Fitting a nanobody to phosphopantetheine adenylyltransferase

The surface in question is a patchwork of helices, loops and short stretches of strand, mixing charged and aromatic side chains. It belongs to phosphopantetheine adenylyltransferase, a bacterial enzyme of coenzyme A synthesis. Every structure and outcome here is a computed prediction, not a lab measurement.

Target: MGKRVVYPGTFDPPHYGHLDIVKRSARIFDEVVVAVAKKPRKFLLFDAEERVKMFEKMVEDIPNVEVKMFDCLLVDFMKREGINVIVRGVRLFTDFEYELQIALTNYKLAGVETVFMMPSQEYIHISSTIVRDVASYCGDLDNMVHPYVKQKLREKFNCGS

Starting nanobody: QVQLQESGGGLVQAGGSLRLSCAASGRTSSIVDMGWFRQAPGKEREFVAAIILLSGFTYDADSVKGRFAISRDNAKNTVYLQMNSLKPEDTAVYYCAATDGYLNPDDDAGQPYWGQGTQVTVSS

In silico complex, binder last:
């Protein structure tokens, strides 16, 4: 029986750190579902449809990855999709403490397991917050985000071409 | 740890204006974004507006675009939400929120820091 896993997040915007986790998950698991939260409790630069489209562009060449939107509890989405494993990226020890509390809560609520992955050294410094900061200065986004995502950030911040 | 204190809520007639304030105190040097959410009775908490503290760039929800403006003072520990042309639909508890650059998990766990909220009521 093949394993389907979910990689959930806000992805505002998606970046190469997210892509690294997806690529590595796609080598380990039979299918990866990237699940984009429609209404997270976070500041939103892009709407959910834009975030889905950006992630789809990043992963278009990876055949066992699909991108979906959800507007419910993650565990309820997972139940509908028949998925019992969550994949999360962990960059710092302090990230792990928060992620562990969430993982234990999800296990208690629905019996789902969480697998943590450390990003590769090349991408460990990238976060959506840093990407938004750099983009807001019209800074150099090369090596941080996919070209399609770069285009959308530059449009959002009015950064000429 | 960071504490957020909102002020400036109240009762206002439709078409009127209010200005909300949010002061941050404590370990504020790691805060990268500040902004506002709101929650009407029986509804989910929704994003209203945010400002990227270093660049000063602001962004807001479509439902308030052109009517609300987020800003900050030079001290960068206080943000404001100027609310103009208020409608009864804007009635909600307004929450200040702040994002910590070191503790910013990219999931739906929410923002690391929240204020206690301030009530805005818009009467017709």
């Amino acid at each position: 029986m093949g394993k389907r896993v979910v990689y959930p997040g806000t992805f505002d915007p998606p970046h190469y750190g997210h892509l690294d986790i997806v690529k590595r998950s796609a080598r380990i698991f039979d299918e990866v579902v990237v699940a984009v939260a429609k209404k997270p409790r976070k500041f939103l630069l892009f709407d959910a449809e834009e975030r889905v489209k950006m992630f789809e562009k990043m992963v278009e060449d990876i055949p066992n990855v699909e991108v979906k939107m959800f507007d419910c509890l993650l565990v309820d989405f997972m139940k509908r999709e028949g998925i019992n494993v969550i994949v999360r990226g962990v960059r710092l020890f302090t990230d792990f403490e928060y992620e562990l509390q969430i993982a234990l809560t999800n296990y208690k609520l629905a019996g789902v397991e969480t697998v943590f992955m450390m990003p590769s050294q090349e991408y460990i410094h990238i976060s959506s917050t840093i990407v938004r900061d750099v983009a807001s200065y019209c800074g150099d986004l090369d090596n941080m985000v996919h070209p399609y995502v770069k285009q959308k950030l530059r449009e959002k911040f009015n950064c000429g071409s | 740890q960071v504490q957020l204190q909102e002020s400036g809520g109240g009762l206002v007639q439709a078409g009127g204006s209010l200005r909300l304030s949010c002061a941050a105190s404590g370990r504020t040097s790691s805060i990268v974004d500040m902004g506002w959410f709101r929650q009407a009775p029986g509804k989910e908490r929704e994003f209203v507006a945010a400002i990227i503290l270093l660049s000063g760039f602001t962004y807001d929800a479509d439902s308030v675009k052109g009517r609300f403006a987020i800003s900050r003072d030079n001290a960068k520990n206080t943000v404001y939400l100027q609310m103009n042309s208020l409608k009864p639909e804007d009635t909600a508890v307004y929450y200040c929120a702040a994002t910590d650059g070191y503790l910013n998990p990219d999931d739906d766990a929410g923002q690391p820091y929240w204020g206690q909220g301030t009530q805005v009521t818009v009467s017709s």

Numbering runs sequentially along each chain, not by an antibody scheme. Swaps are always in the binder, and each design is compared with the working design, the best so far. We begin with the starting nanobody, which has no reliable pose.

Problem: Does I52S + D107Y, in CDR2 and CDR3, increase predicted binding, decrease it or leave it unchanged?

Solution: It decreases. Neither version docks convincingly, so contacts cannot say why. We keep the starting sequence.

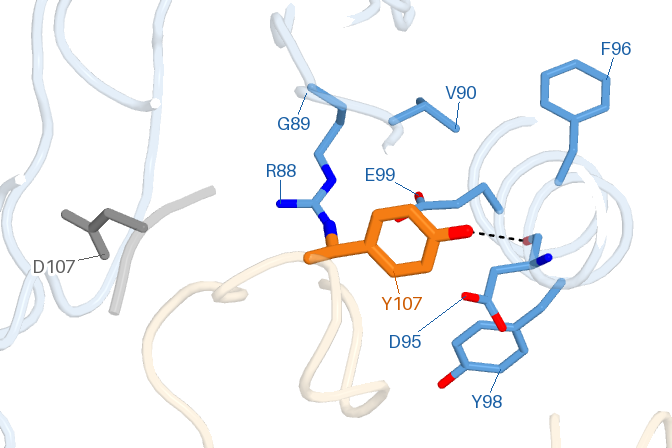
D107Y near target Arg88, Asp95 and Tyr98, with the old binder laid onto the new pose; old side chains are gray, new ones orange and target residues blue. Each close-up shows one of several predicted models, with close polar atoms joined by dashes; the discussion ignores those that don't recur across predictions.

Problem: Does L54D, in CDR2, reduce predicted affinity?

Solution: No, it rises sharply, and a defined pose appears. The new aspartate rests against target Tyr137 and hydrogen-bonds to it through the backbone, despite the like charge of nearby target Asp133. A polar residue may suit this spot better than leucine. This becomes the working design.

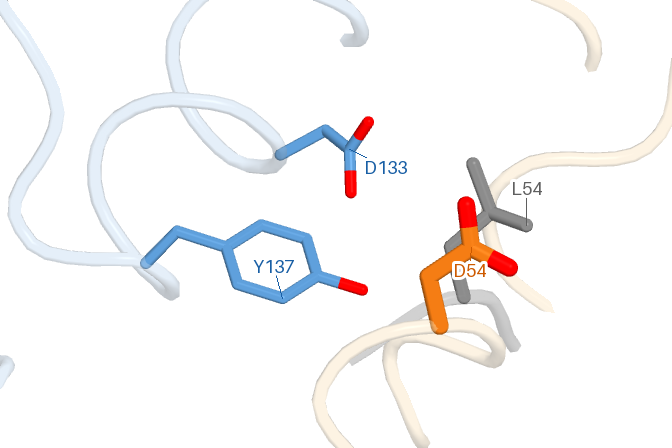
L54D with target Asp133 and Tyr137.

Problem: True or false: A98V + Y102R, both in CDR3, is predicted to bind less tightly.

Solution: True. Position 98 grazes target Phe43 either way. Binder Tyr102 brushes target Arg91 and Leu92, whereas arginine finds no stable partner, perhaps repelled by Arg91. We drop both swaps.

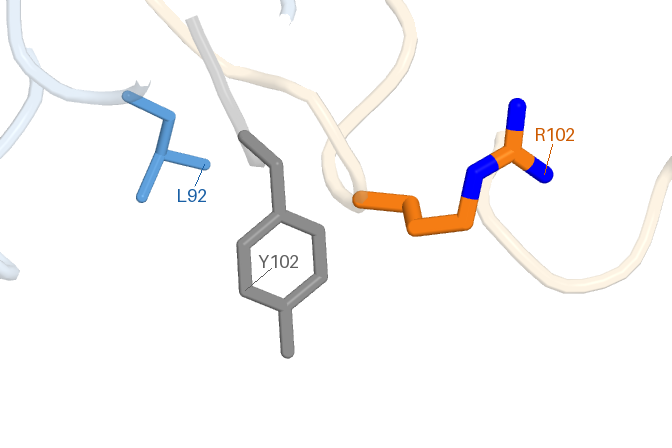
Y102R with target Leu92.

Problem: Is V32I + T99N, in CDR1 and CDR3, expected to bind better or worse?

Solution: Better. The larger isoleucine keeps valine's contacts with target Thr129 and Asp133, while position 99 shifts from target Phe43 to Thr129. Binder Asp54 gains a hydrogen bond to target Tyr137 and escapes Asp133, though binder Ser55 loses its backbone bond to Tyr137. Either swap could be responsible, and both carry forward.

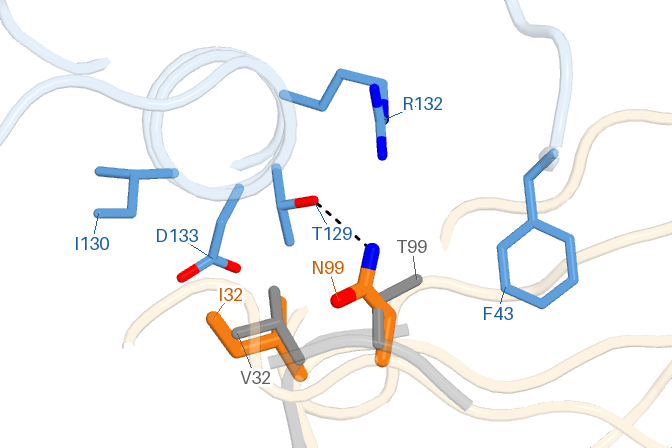
V32I + T99N with target Phe43, Thr129 and Asp133.

Problem: Does S55N, in CDR2, leave predicted binding unchanged?

Solution: No, it falls steeply. Like serine, asparagine hydrogen-bonds to target Ser136, and it adds a bond to that residue's backbone. But binder Ile52 loses its packing on target Arg132 and Asp133, and binder Asp54 again approaches Asp133. The extra bulk seems to displace the loop, so serine stays.

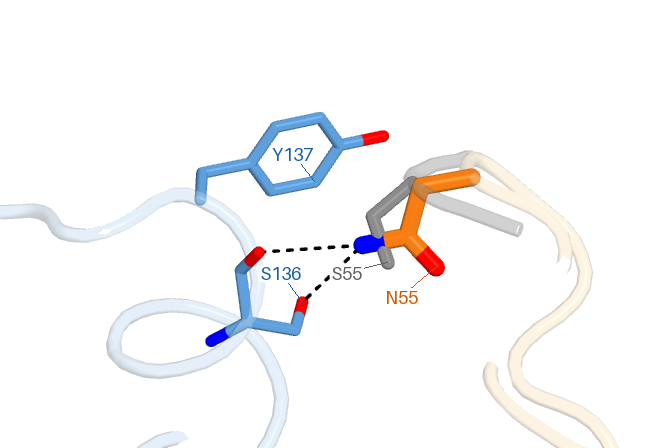
S55N with target Ser136 and Tyr137.

Problem: How would you classify the predicted effect of S55Q + D106W, in CDR2 and CDR3?

Solution: Binding decreases. Glutamine lacks serine's hydrogen bond to target Ser136. Tryptophan packs broadly around target His15 and His18 but gives up aspartate's hydrogen bonds to both, and binder Gln111 loses its hold on the target's Arg41 to Phe43 loop. The added packing apparently fails to compensate, and neither swap is kept.

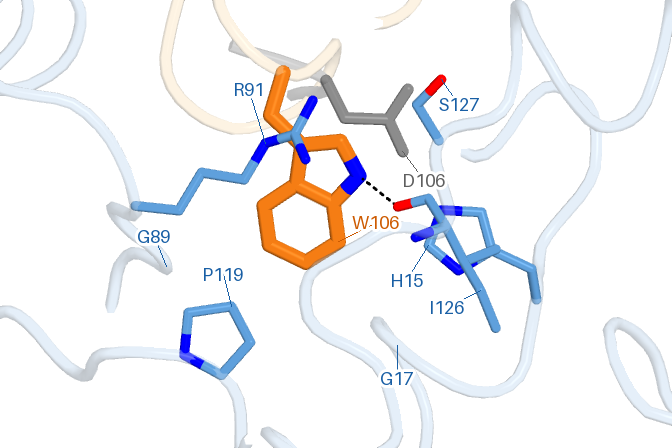
D106W with target His15, Gly89, Pro119 and Ile126.

Problem: Does F57L + G110D, in CDR2 and CDR3, lower predicted affinity?

Solution: Yes, greatly. Leucine still touches target Phe157 and adds Ser136, while aspartate forms a salt bridge with target Arg41, which glycine only skims. These contacts don't explain the drop, though losing an aromatic ring or glycine's flexibility might. We discard both.

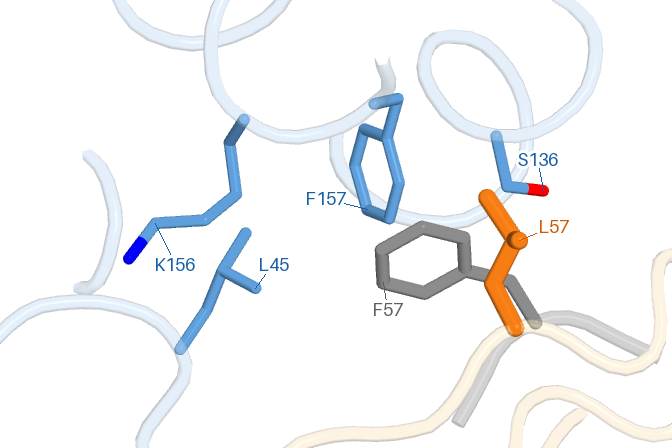
F57L with target Ser136 and Phe157.

Problem: True or false: P105Y, in CDR3, weakens modelled binding.

Solution: True, by a wide margin. Proline sits against target Asp95; tyrosine instead reaches Gly17, Ile21 and Pro119, among others. Binder Asp106 loses its bonds to target His15 and His18, and binder Asn104 its bond to target Arg91. Compact, rigid proline probably holds the loop in shape, and it stays.

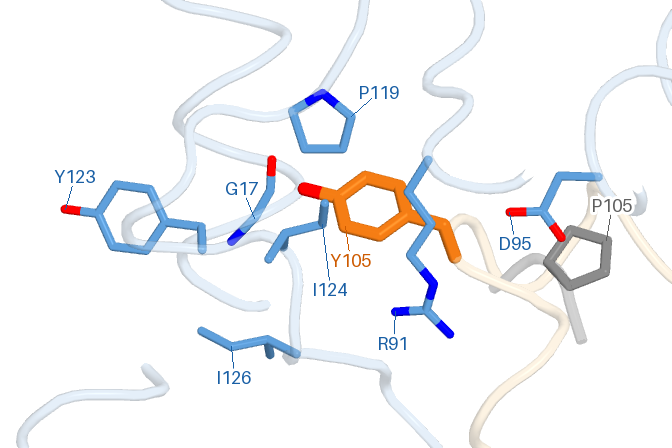
P105Y with target Gly17, Asp95 and Pro119.

Problem: Should we expect A50Y + S55Y, both in CDR2, to bind better or worse?

Solution: Much worse, with no dependable pose. Binder Ala50 lies against target Phe43, and binder Ser55 against target Ser136 and Tyr137. Either site may lack room for a ring, so both small residues remain.

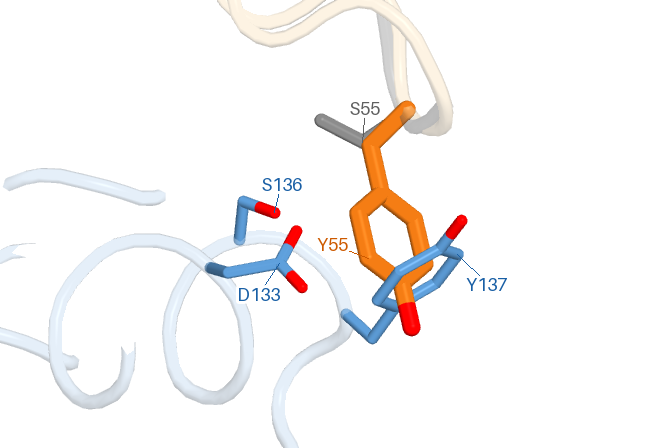
S55Y near target Ser136 and Tyr137, with the variant laid onto the earlier pose.

Problem: Does computed binding hold steady with D33A, in CDR1?

Solution: No, it drops heavily. Aspartate packs on target Phe43 and forms a salt bridge with Arg132. Alanine cannot pair charges, and the binder adopts a different pose, with Ala33 only grazing target Tyr98 and Ile102. The bridge looks like an anchor, and we reject the swap.

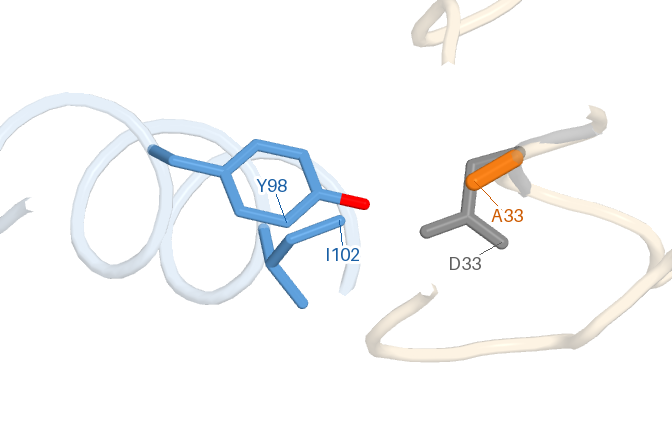
D33A with target Tyr98 and Ile102, the old binder laid onto the new pose.

Problem: Is predicted binding increased, decreased or unchanged by I52E, in CDR2?

Solution: Greatly decreased, and the pose becomes uncertain. Isoleucine nestles among target Arg132, Asp133, Ser136 and Phe157. Burying a negative charge beside Asp133 is probably costly, so isoleucine stays.

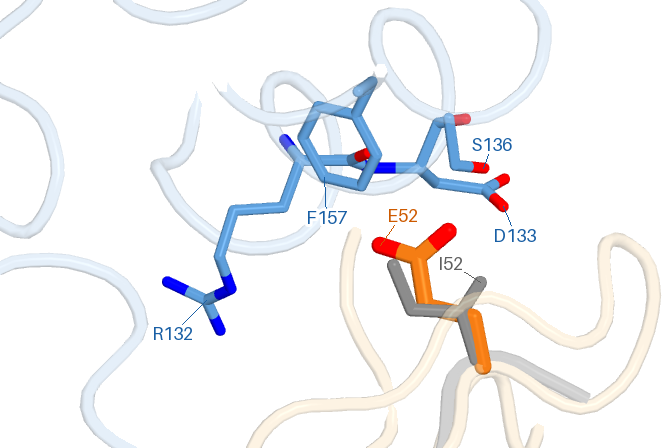
I52E near target Arg132, Asp133, Ser136 and Phe157, with the variant laid onto the earlier pose.

Problem: Does I52L + D108L, in CDR2 and CDR3, reduce expected affinity?

Solution: Yes, severely, and no clear pose emerges. Leucine branches differently from isoleucine, and losing binder Asp108 removes a salt bridge to target Arg88. Either could matter, and neither swap is kept.

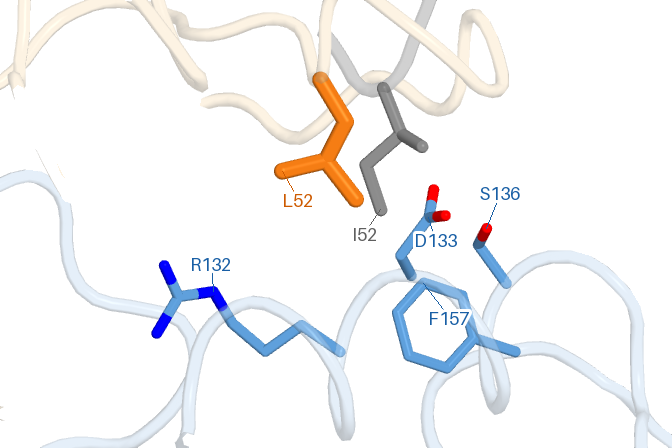
I52L with target Arg132, Asp133, Ser136 and Phe157.

Problem: True or false: D33E + L103Y, in CDR1 and CDR3, is predicted to bind less tightly.

Solution: False; it is predicted to bind far more tightly. Glutamate preserves the target Phe43 contact and Arg132 bridge, while position 103 trades slight contact with target Thr94 and Asp95 for slight contact with Arg91. Binder Tyr59 gains a hydrogen bond to target Arg132, binder Ser55 regains its bond to Tyr137, and binder Trp114 packs on Arg41, although some CDR3 hydrogen bonds vanish. The longer acid may seat the binder better, but neither swap is tested alone. This is the new working design.

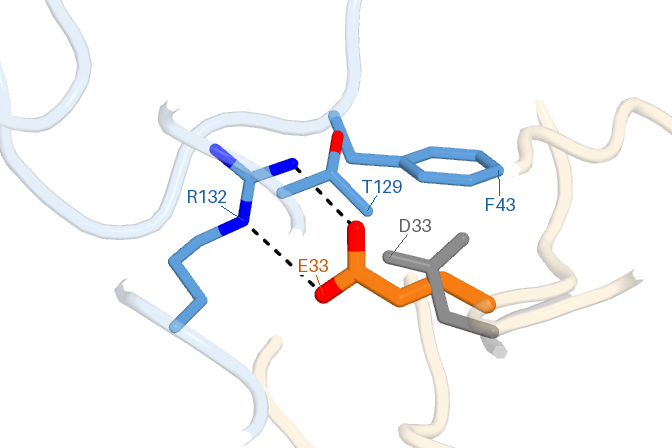
D33E with target Phe43, Thr129 and Arg132.

Problem: Does E33K + G101T, in CDR1 and CDR3, look better or worse for predicted binding?

Solution: Far worse, with no trustworthy pose. Lysine would put a positive charge opposite target Arg132, and threonine may strain the backbone where binder Gly101 bonds to target Arg91. We keep neither.

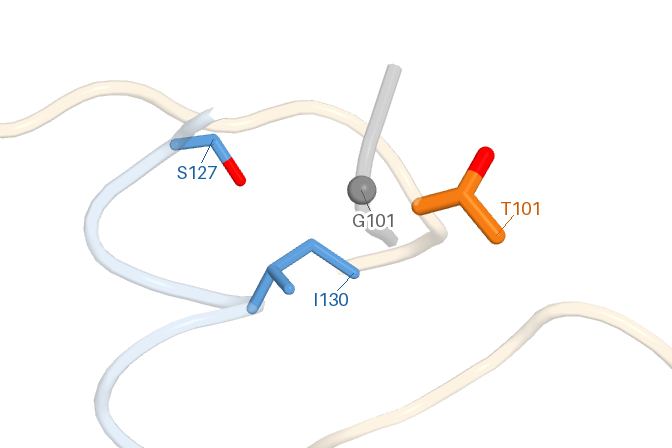
G101T near target Ser127 and Ile130, with the variant laid onto the earlier pose.

Problem: Does I52V + S55N, both in CDR2, leave modelled binding unchanged?

Solution: No, it falls a long way. Shorter valine loses target Phe157 and hardly reaches Asp133 and Ser136. Asparagine still bonds to Ser136, but the backbone bonds from binder positions 54 and 55 to target Tyr137 disappear, as does binder Tyr59's bond to Arg132. S55N also hurts alone, so valine's share is unclear. Both are dropped.

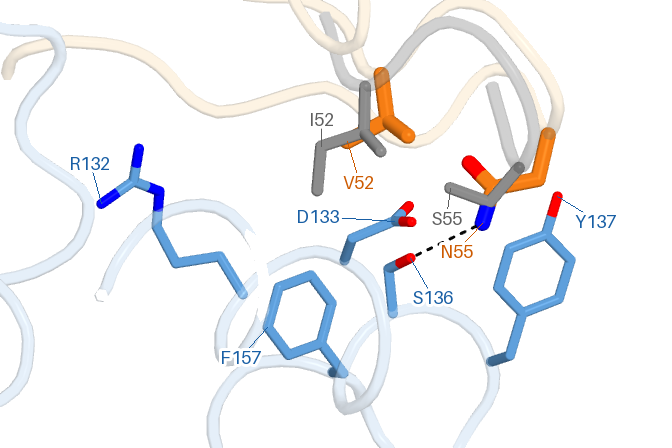
I52V + S55N with target Ser136, Tyr137 and Phe157.

The best design overall carries V32I + D33E + L54D + T99N + L103Y. It has a confidently modelled interface and is predicted to bind far better than the start.

Final nanobody: QVQLQESGGGLVQAGGSLRLSCAASGRTSSIIEMGWFRQAPGKEREFVAAIILDSGFTYDADSVKGRFAISRDNAKNTVYLQMNSLKPEDTAVYYCAANDGYYNPDDDAGQPYWGQGTQVTVSS

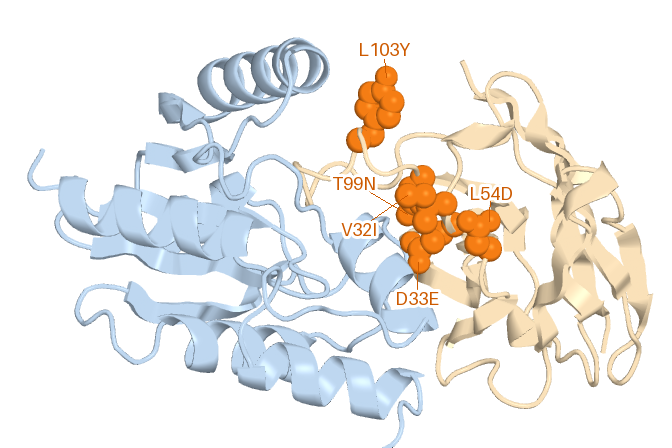
The final complex, with the target pale blue, the binder pale orange and changed side chains as orange spheres.

So what does this target want? The predictions favor an acid at binder position 33 facing target Arg132, with glutamate in the best design. Along the target helix bearing Ser136 and Tyr137, they favor binder Ile52 for packing, Asp54 over leucine, and a small hydrogen-bonding Ser55, with binder Phe57 against target Phe157 nearby. Target Phe43 is surrounded by binder Phe37, Phe47, Ala50 and Tyr59, a largely aromatic cradle. In CDR3, the favored design keeps Gly101 and compact Pro105 beside target Arg91, and pairs binder Asp106 and Asp108 with target Arg88 and Asp107 with target Lys42.

The predictions argue against removing or reversing the charge at 33, adding charge at 52, and enlarging 55 or 105. Extra contacts at one residue are a poor guide when its neighbors lose theirs.